The target was a bacterial MPN domain-containing protein.

Target sequence: MLIMDTATYEAIRTHCAEGYPHEVCGLLVGKADGSVKTIVRAERARNLNTERAHDRYELDPMDFLRVDRSLDGTDLAIVGVYHSHPDHPARPSQTDLERAWPALSYLIVSVEKGSPVAARSWVLDEAAGQFREEPVQIEPTRNGSTGDAPAGNG

Starting minibinder sequence: GLAEVLRKKKKAKFRRAVAKAIMRFFENRYRAEVKSGKYSKKRVDFTGEMAEIMKDVVRKLTEEVARLEAEEERAKRQ

Here is the predicted structure of the unmutated complex.
């Protein structure tokens, strides 16, 4: 299960919309407890595949290392990757499966004509050699982040 | 305490698993680029360098897991 607040979810959607018609990617920072991952923020990453990135992305490993190092001494880790599918469903491609890193959640955001229309999360089942979909739960942001915060919520 | 050591070990093992996957990705890509012969030396060298960087990250995390396993055993004897 992948859990994040509205502000984090909207930051991911904004990045994916801004990148249209190209694939973009980023990192999900949070905590993993068994199969449950709670995301505290998203970090944008560079997609090294600049050639017609329509069914493949290559997250810059230097961005991964930079973010991973920044979490030393905290209880946070990189627990997932997100990437966009411009004009394609929020389902992993064969290329996504071949490039999947074990243990991570893979959030795929479908962007149709520049608008994010779906987000689905996937986890590699190494024994089966295939992705399995996991639930995504979006929770309200507590401190009025990117949206209009409810007055007096405290 | 034992709970803290176990959390640190779980995080280190998770980071190592991801680093190994990245290392293998660049190792496989390097072999394919060399075999094909159609990529520039600069690109092939970059791919090889990334594989070596990730190999070192895996080594360091393996050492960290070993230290945490030793700490775990000491905590269990208390």
């Amino acid at each position: 299960m992948l859990i994040m607040d509205t502000a984090t979810y909207e930051a991911i959607r904004t990045h994916c919309a801004e990148g249209y018609p190209h694939e973009v990617c980023g990192l999900l920072v949070g905590k993993a407890d068994g199969s449950v991952k709670t995301i505290v923020r998203a970090e944008r990453a560079r997609n090294l595949n600049t050639e017609r990135a329509h069914d493949r992305y290559e997250l810059d490993p230097m961005d991964f290392l930079r973010v991973d190092r920044s979490l030393d001494g905290t209880d946070l880790a990189i627990v997932g990757v997100y990437h966009s599918h411009p004009d394609h469903p929020a389902r992993p491609s064969q290329t996504d499966l071949e490039r999947a890193w074990p243990a991570l959640s893979y959030l795929i955001v479908s962007v149709e004509k520049g608008s994010p229309v779906a987000a689905r999360s996937w986890v590699l089942d190494e024994a089966a050699g295939q992705f399995r979909e996991e639930p995504v739960q979006i929770e309200p942001t507590r401190n009025g982040s990117t949206g209009d915060a409810p007055a007096g919520n405290g | 305490g034992l709970a803290e050591v176990l959390r640190k070990k779980k995080k280190a093992k998770f980071r190592r698993a991801v680093a190994k996957a990245i290392m293998r990705f660049f190792e496989n890509r390097y072999r394919a680029e060399v075999k094909s012969g159609k990529y520039s030396k600069k690109r092939v060298d970059f791919t090889g360098e990334m594989a070596e960087i990730m190999k070192d990250v895996v080594r360091k995390l393996t050492e960290e897991v070993a230290r945490l396993e030793a700490e775990e055993e000491r905590a269990k004897r208390q």

All structures and binding outcomes here are predictions, with no experimental measurements behind them.

The first variant carried F25Q in the binder's first helix, where phenylalanine had rested against the target's E58 and R99. It was predicted to bind better and became the best design so far. Glutamine hydrogen-bonded to the backbone of target R99 and lay against W101, suggesting that this site could make use of a polar group.

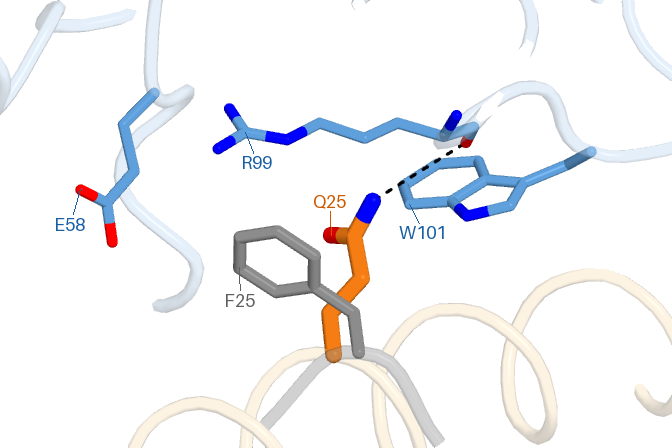
F25Q is shown with target E58, R99 and W101, with the old side chain gray, the new one orange and target residues blue. Here and below, any dashes link polar atoms that lie close in one sampled model; a bond that most other predictions lack is treated as absent in the text.

R15K, also in the first helix, replaced an arginine that formed salt bridges with the target's D68 and D72. The variant ranked far lower than the best design so far and could not be placed reliably on the target. Lysine kept the positive charge, so arginine's reach or its broad, hydrogen-bonding guanidinium group probably mattered too.

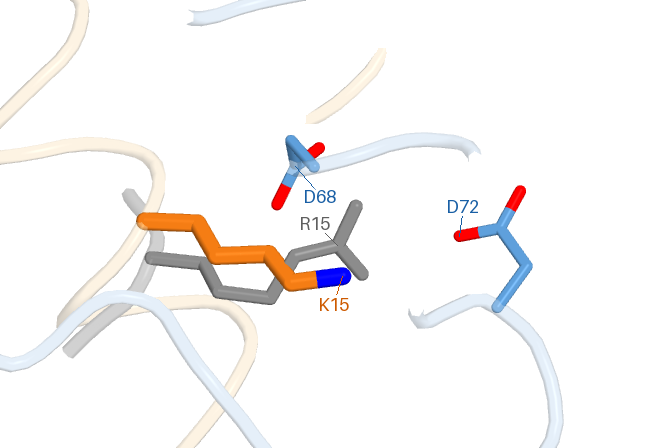
R15K is shown beside target D68 and D72.

The next variant combined V18M and Q25H. The binder's V18 had touched target F64 and L104, while its Q25 had engaged target R99 and W101. Together the swaps were predicted to diminish binding sharply, and no dependable model of the complex emerged. Methionine may have crowded its site, or histidine may have lost the backbone hydrogen bond, but their effects could not be separated.

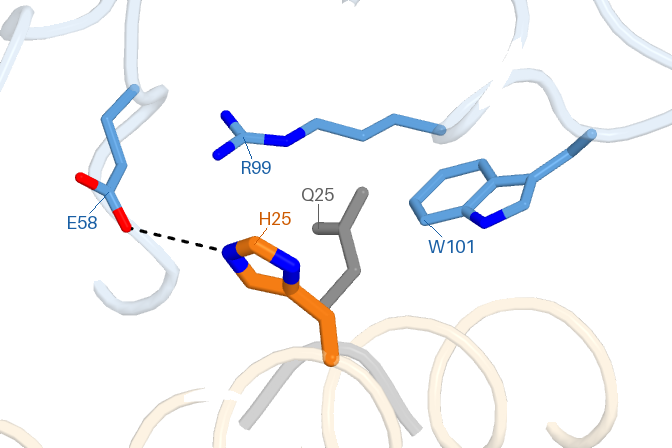
Q25H is shown with target E58, R99 and W101.

A21R and M50R put an arginine in each helix of the binder. Alanine had touched the target's W101, and methionine its P61 and M62. The ranking stayed about the same, and neither swap was kept. The arginines preserved those contacts, and R50 added a salt bridge to target D60. Elsewhere, binder I53 reached target M62, while binder F14 lost target V79. The cost of drawing charged groups out of water may have offset the new salt bridge.

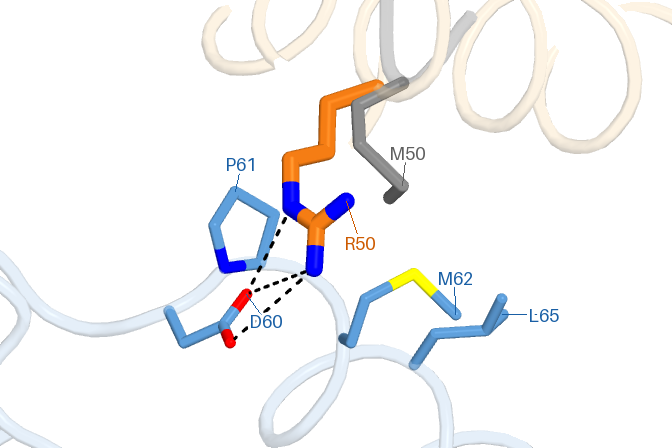
M50R is shown with target D60, P61, M62 and L65.

Q25L exchanged the glutamine that bonded to the target's R99 backbone and leaned on W101 for a nonpolar residue of similar size. This was a poorer predicted binder. Leucine only grazed R99 and W101, and its inability to form a side-chain hydrogen bond was one plausible cause.

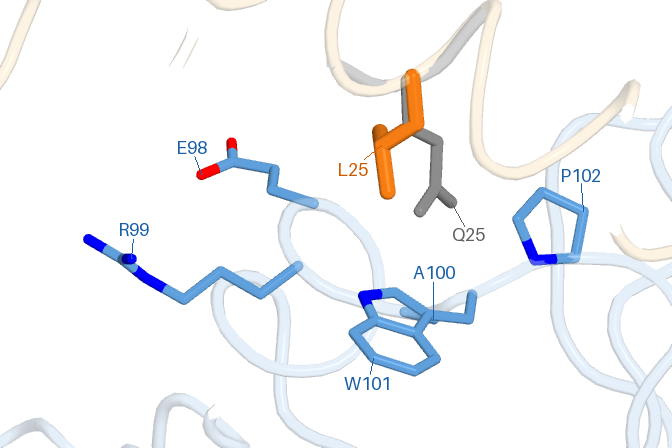
Q25L is shown near target R99 and W101, with the old binder laid onto the new pose.

With R15M, an uncharged side chain took the place of the arginine paired with target D68 and D72. The variant was predicted to bind far worse, and its position on the target was uncertain. Taken with the lysine result, this suggested that neither a long side chain nor a positive charge alone satisfied the acidic site.

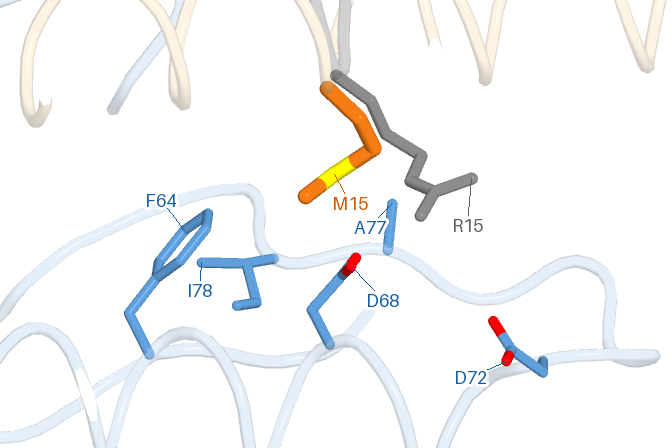
R15M is shown with target F64, D68 and D72.

A21G and F46W came together. The binder's A21 had touched target W101, whereas F46, in its second helix, had no lasting contact with the target. The pair ranked far higher, and both swaps were carried forward. Glycine merely brushed target P102, while tryptophan settled against target L48 and P61. The larger ring plausibly extended the hydrophobic interface, although removing the alanine methyl group may also have helped, and neither swap was tested alone.

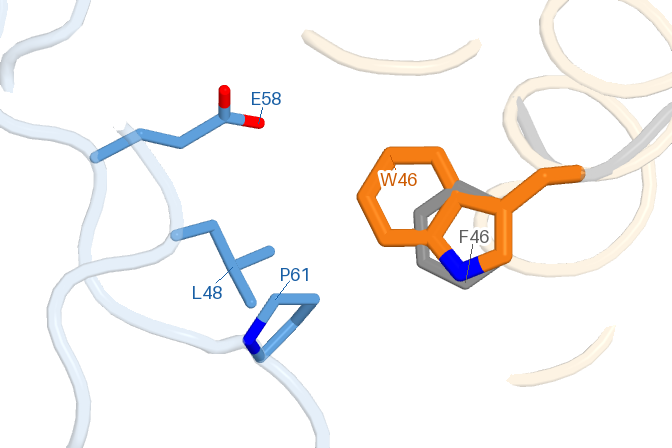
F46W is shown with target L48, E58 and P61, with the old binder laid onto the new pose.

G21W then put a bulky ring where glycine had only skimmed the target's P102. The swap was predicted to diminish binding. Tryptophan reached target Y57, L59, V81 and Y106, but the binder shifted. Despite some further new contacts, it lost the salt bridges from its K10 to target D33 and its R15 to target D72, along with the contact between its I22 and target W101. Making room for the ring apparently cost more than it returned.

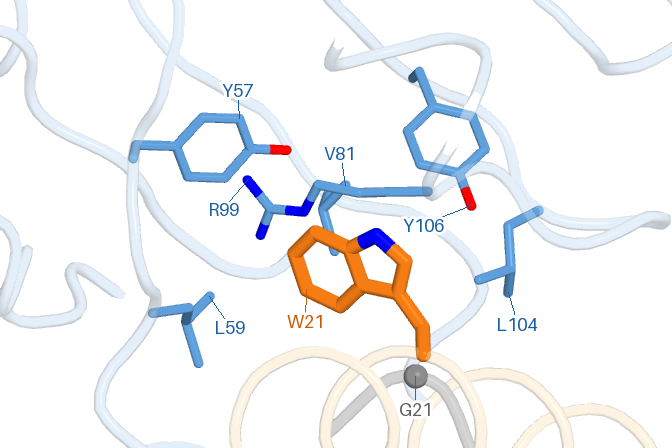
G21W is shown with target Y57, L59, V81 and Y106, with the old binder laid onto the new pose.

Another variant paired K11F with W46L. The binder's K11 had hydrogen-bonded to the target backbone at L71, T74 and L76 and touched A77, while its W46 had covered target L48 and P61. The result was a far poorer predicted binder with no trustworthy bound arrangement. Phenylalanine cannot donate lysine's hydrogen bonds, and leucine offers less surface than tryptophan, so either swap could have contributed.

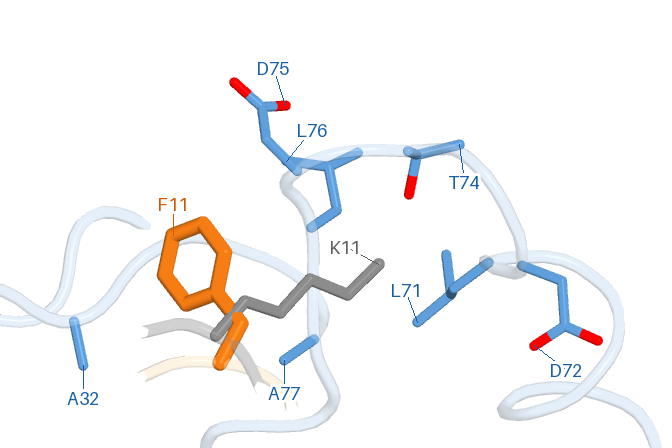
K11F is shown with target L71, T74, L76 and A77.

V18L enlarged the valine that met target F64 and L104, and the accompanying R43K changed a second-helix residue with no regular target partner. This variant ranked lower. K43 stayed unengaged, while leucine kept valine's contacts and added target I78 and V81. The binder shifted, gaining some contacts but losing the same links to target D33, D72 and W101 as with G21W. Extra bulk at position 18 seemed the likelier cause, though it was not isolated.

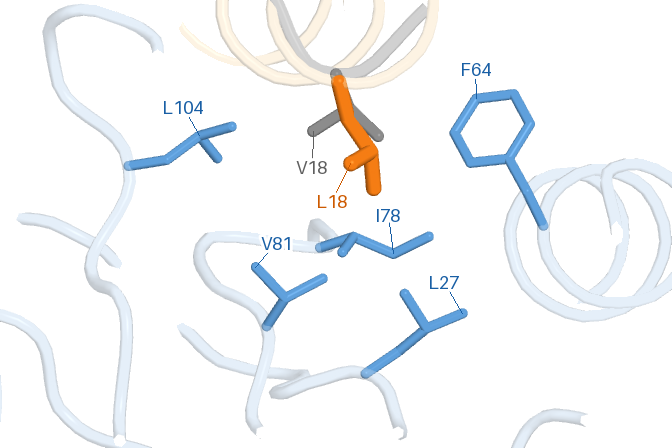
V18L is shown with target F64, I78, V81 and L104, with the old binder laid onto the new pose.

Q25T shortened a glutamine that, in the best design so far, lay against target R99 and hydrogen-bonded to both its backbone and W101. The variant was predicted to bind worse. Threonine retained a hydrogen bond to W101 but lost R99, perhaps because its short, branched side chain fitted the site less well.

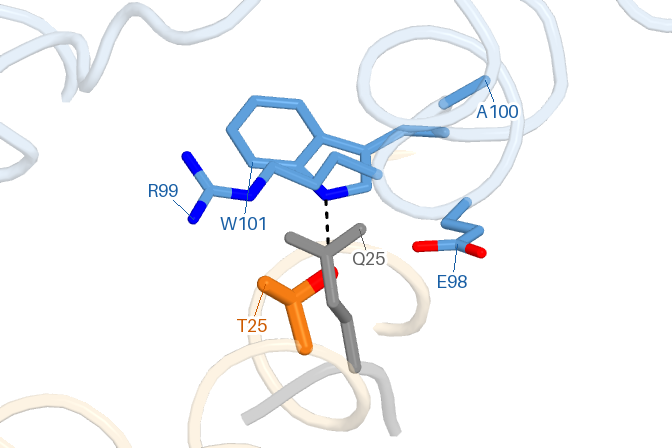
Q25T is shown with target E98, R99, A100 and W101.

Q25S replaced the same partner of target R99 and W101, this time alongside A66K at a second-helix position that made no consistent target contact. Predicted binding was essentially unchanged, and the swaps were not retained. Serine made only glancing contact with R99 and W101, K66 found no partner, and binder K11 lost target A77. The contacts did not explain why this pair fared better than threonine, but the R99 hydrogen bond was evidently not always necessary.

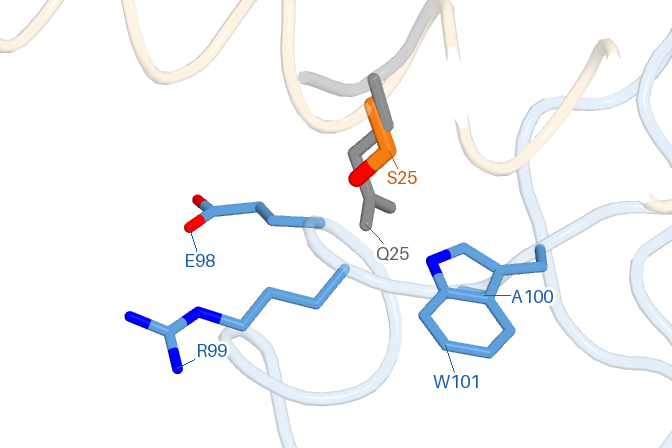
Q25S is shown with target E98, R99, A100 and W101.

R43T removed the charge from a binder residue that had no persistent contact with the target. The variant ranked about level with the best design so far and was set aside. Threonine did not engage the target either, consistent with a position that contributed little to the interface.

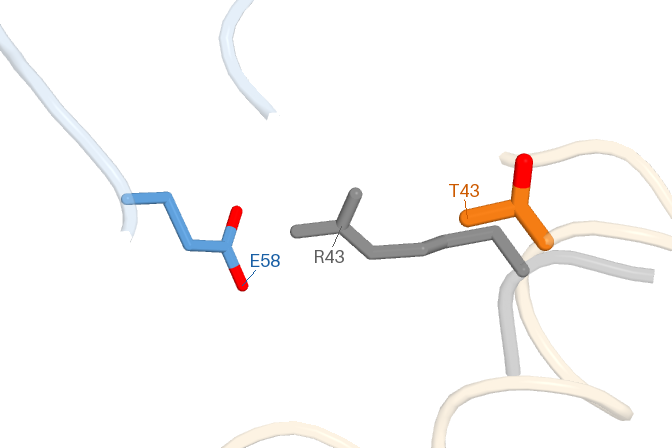
R43T is shown with target E58.

M54F introduced an aromatic ring in the second helix, where methionine had touched the target's L65. This swap was predicted to boost binding and was carried forward. Phenylalanine kept L65 and also reached target P61 and F64, although binder K11 lost its contact with target A77. The broad, rigid ring probably covered this hydrophobic face of the target helix more fully.

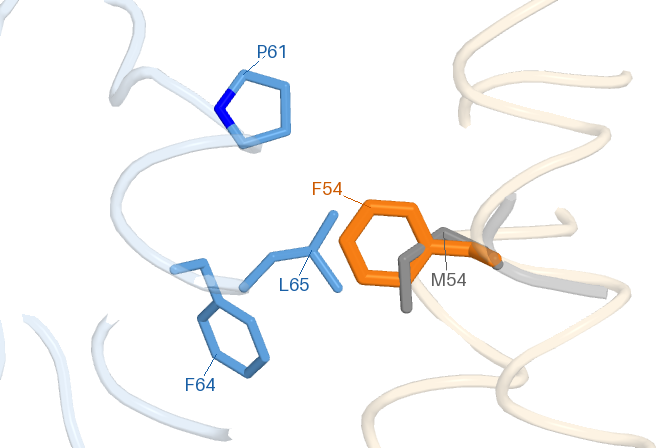
M54F is shown with target P61, F64 and L65.

F14Y added a hydroxyl group to a first-helix ring nestled among target A32, K37, V79, A103 and L104. It made little difference to predicted binding, so phenylalanine stayed. Tyrosine gained target A77 and a hydrogen bond to the A103 backbone but gave up K37 and L104, an exchange that seemed roughly even.

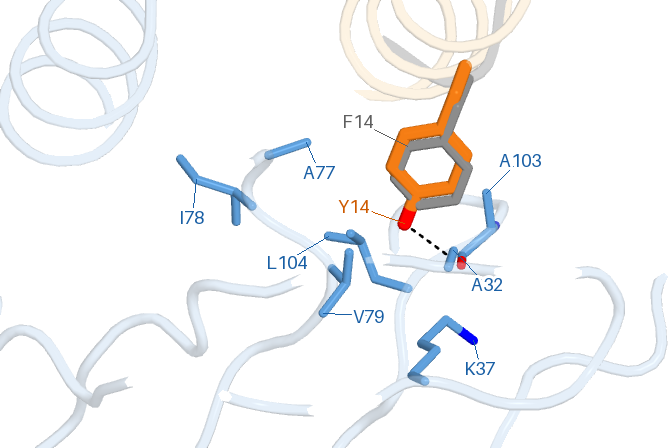
F14Y is shown with target A32, K37, A77, V79, A103 and L104.

G48A changed a second-helix glycine that had no sustained contact with the target. The variant was a comparable predicted binder and was not adopted. Alanine likewise stayed clear of the target, though binder K11 regained target A77. Alanine generally favors helices more than glycine does, but no benefit was apparent here.

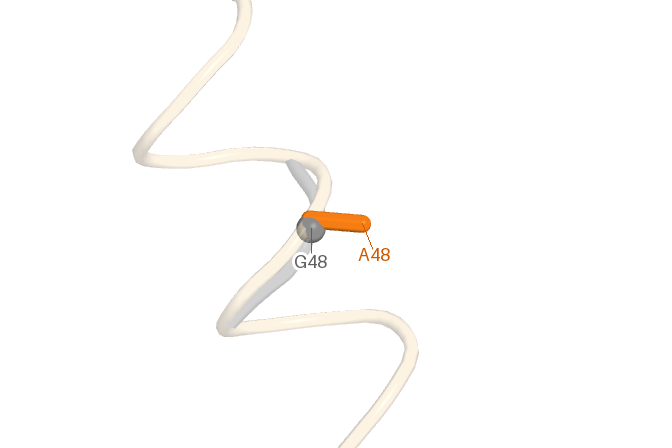
G48A is shown with no target residue close enough to be drawn.

I22T placed a smaller, more polar residue in the first helix, where isoleucine had lain against target F64 and W101. The variant ranked far lower. Threonine kept W101 but lost F64, and binder F14 parted from target K37 and L104. A snug hydrophobic fit at position 22 therefore appeared to support contacts farther along the helix as well.

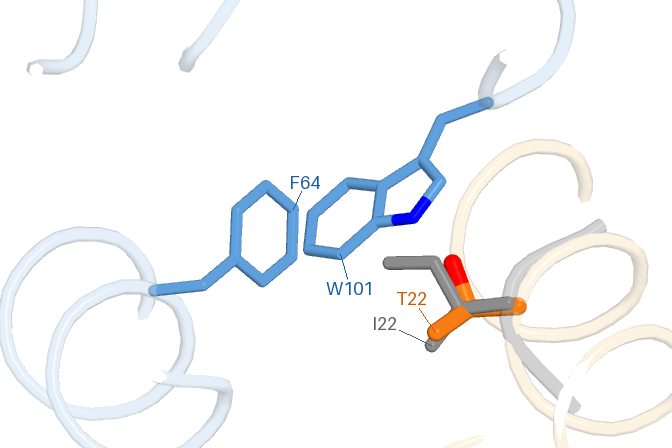
I22T is shown with target F64 and W101.

I22W and W46K altered both the isoleucine beside target F64 and W101 and the tryptophan over target L48 and P61. This combination was predicted to bind far worse. W22 kept the old contacts and added target L59 and P61, but K46 had no stable partner. Binder F14 also lost target K37, and binder Q25 lost its hydrogen bond to target W101. Crowding at position 22, the missing ring at 46, or both could have been responsible.

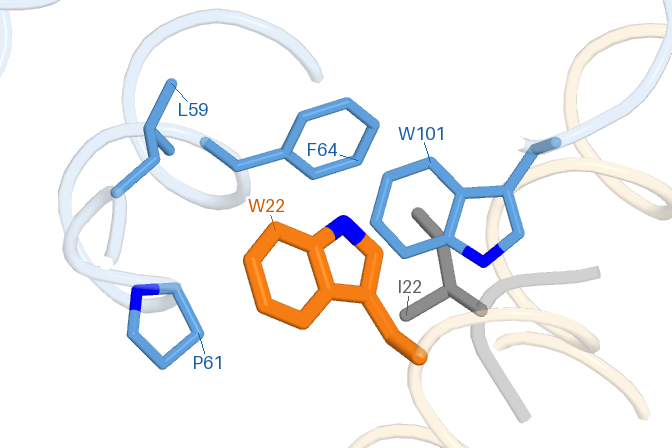
I22W is shown with target L59, P61, F64 and W101.

I53F enlarged a second-helix residue that rested on the target's L65. It gave a poorer predicted binder. Phenylalanine still touched only L65, so unlike the ring at neighboring position 54, it found no additional partner. The contacts alone did not account for the decline.

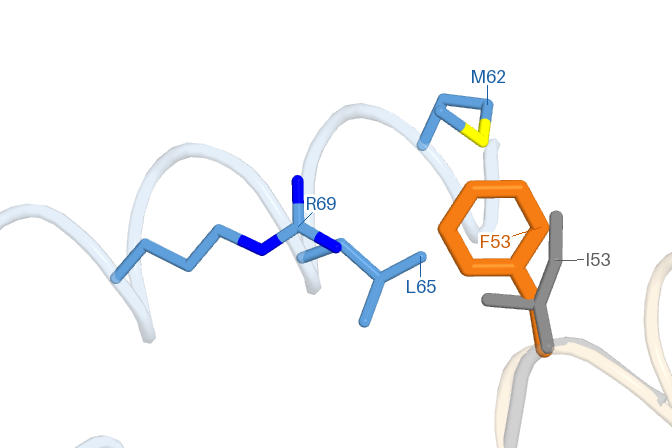
I53F is shown with target M62, L65 and R69.

The best design overall was the variant that added M54F to F25Q, A21G and F46W. It ranked far higher than the start, and its interface was modelled with confidence.

Final sequence: GLAEVLRKKKKAKFRRAVAKGIMRQFENRYRAEVKSGKYSKKRVDWTGEMAEIFKDVVRKLTEEVARLEAEEERAKRQ

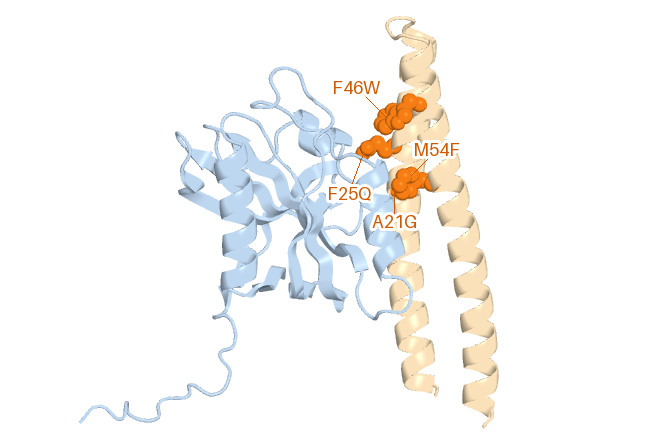
The final complex is shown with the target pale blue, the binder pale orange and the side chains that differ from the start as orange spheres.

For this target, the predictions favored a hydrophobic core flanked by well-placed polar groups. On the binder's first helix, that meant an aromatic ring at 14 against target V79 and A103, a compact valine at 18 against target F64 and L104, and isoleucine at 22 against target F64 and W101. Binder F26 and the second helix's W46, M50, I53 and F54 covered the target patch formed by L48, P61, M62, F64 and L65. Phenylalanine at 54 helped on its own, whereas tryptophan at 46 was favored in combination with glycine at 21.

Among the polar positions, the predictions strongly favored arginine at 15, facing target D68 and D72. Glutamine suited position 25 beside target R99 and W101, although serine was tolerated alongside A66K. The best design also kept binder K11 bonded to the target backbone, with salt bridges from binder K10 to target D33 and from binder R29 to target E58. The changes to avoid, as modelled, were replacing R15, putting threonine at 22, using leucine or threonine at 25, and adding a large ring at 21 or 53, and probably extra bulk at 18. New contacts did not improve predicted binding when they came with a shift that broke the existing salt bridges.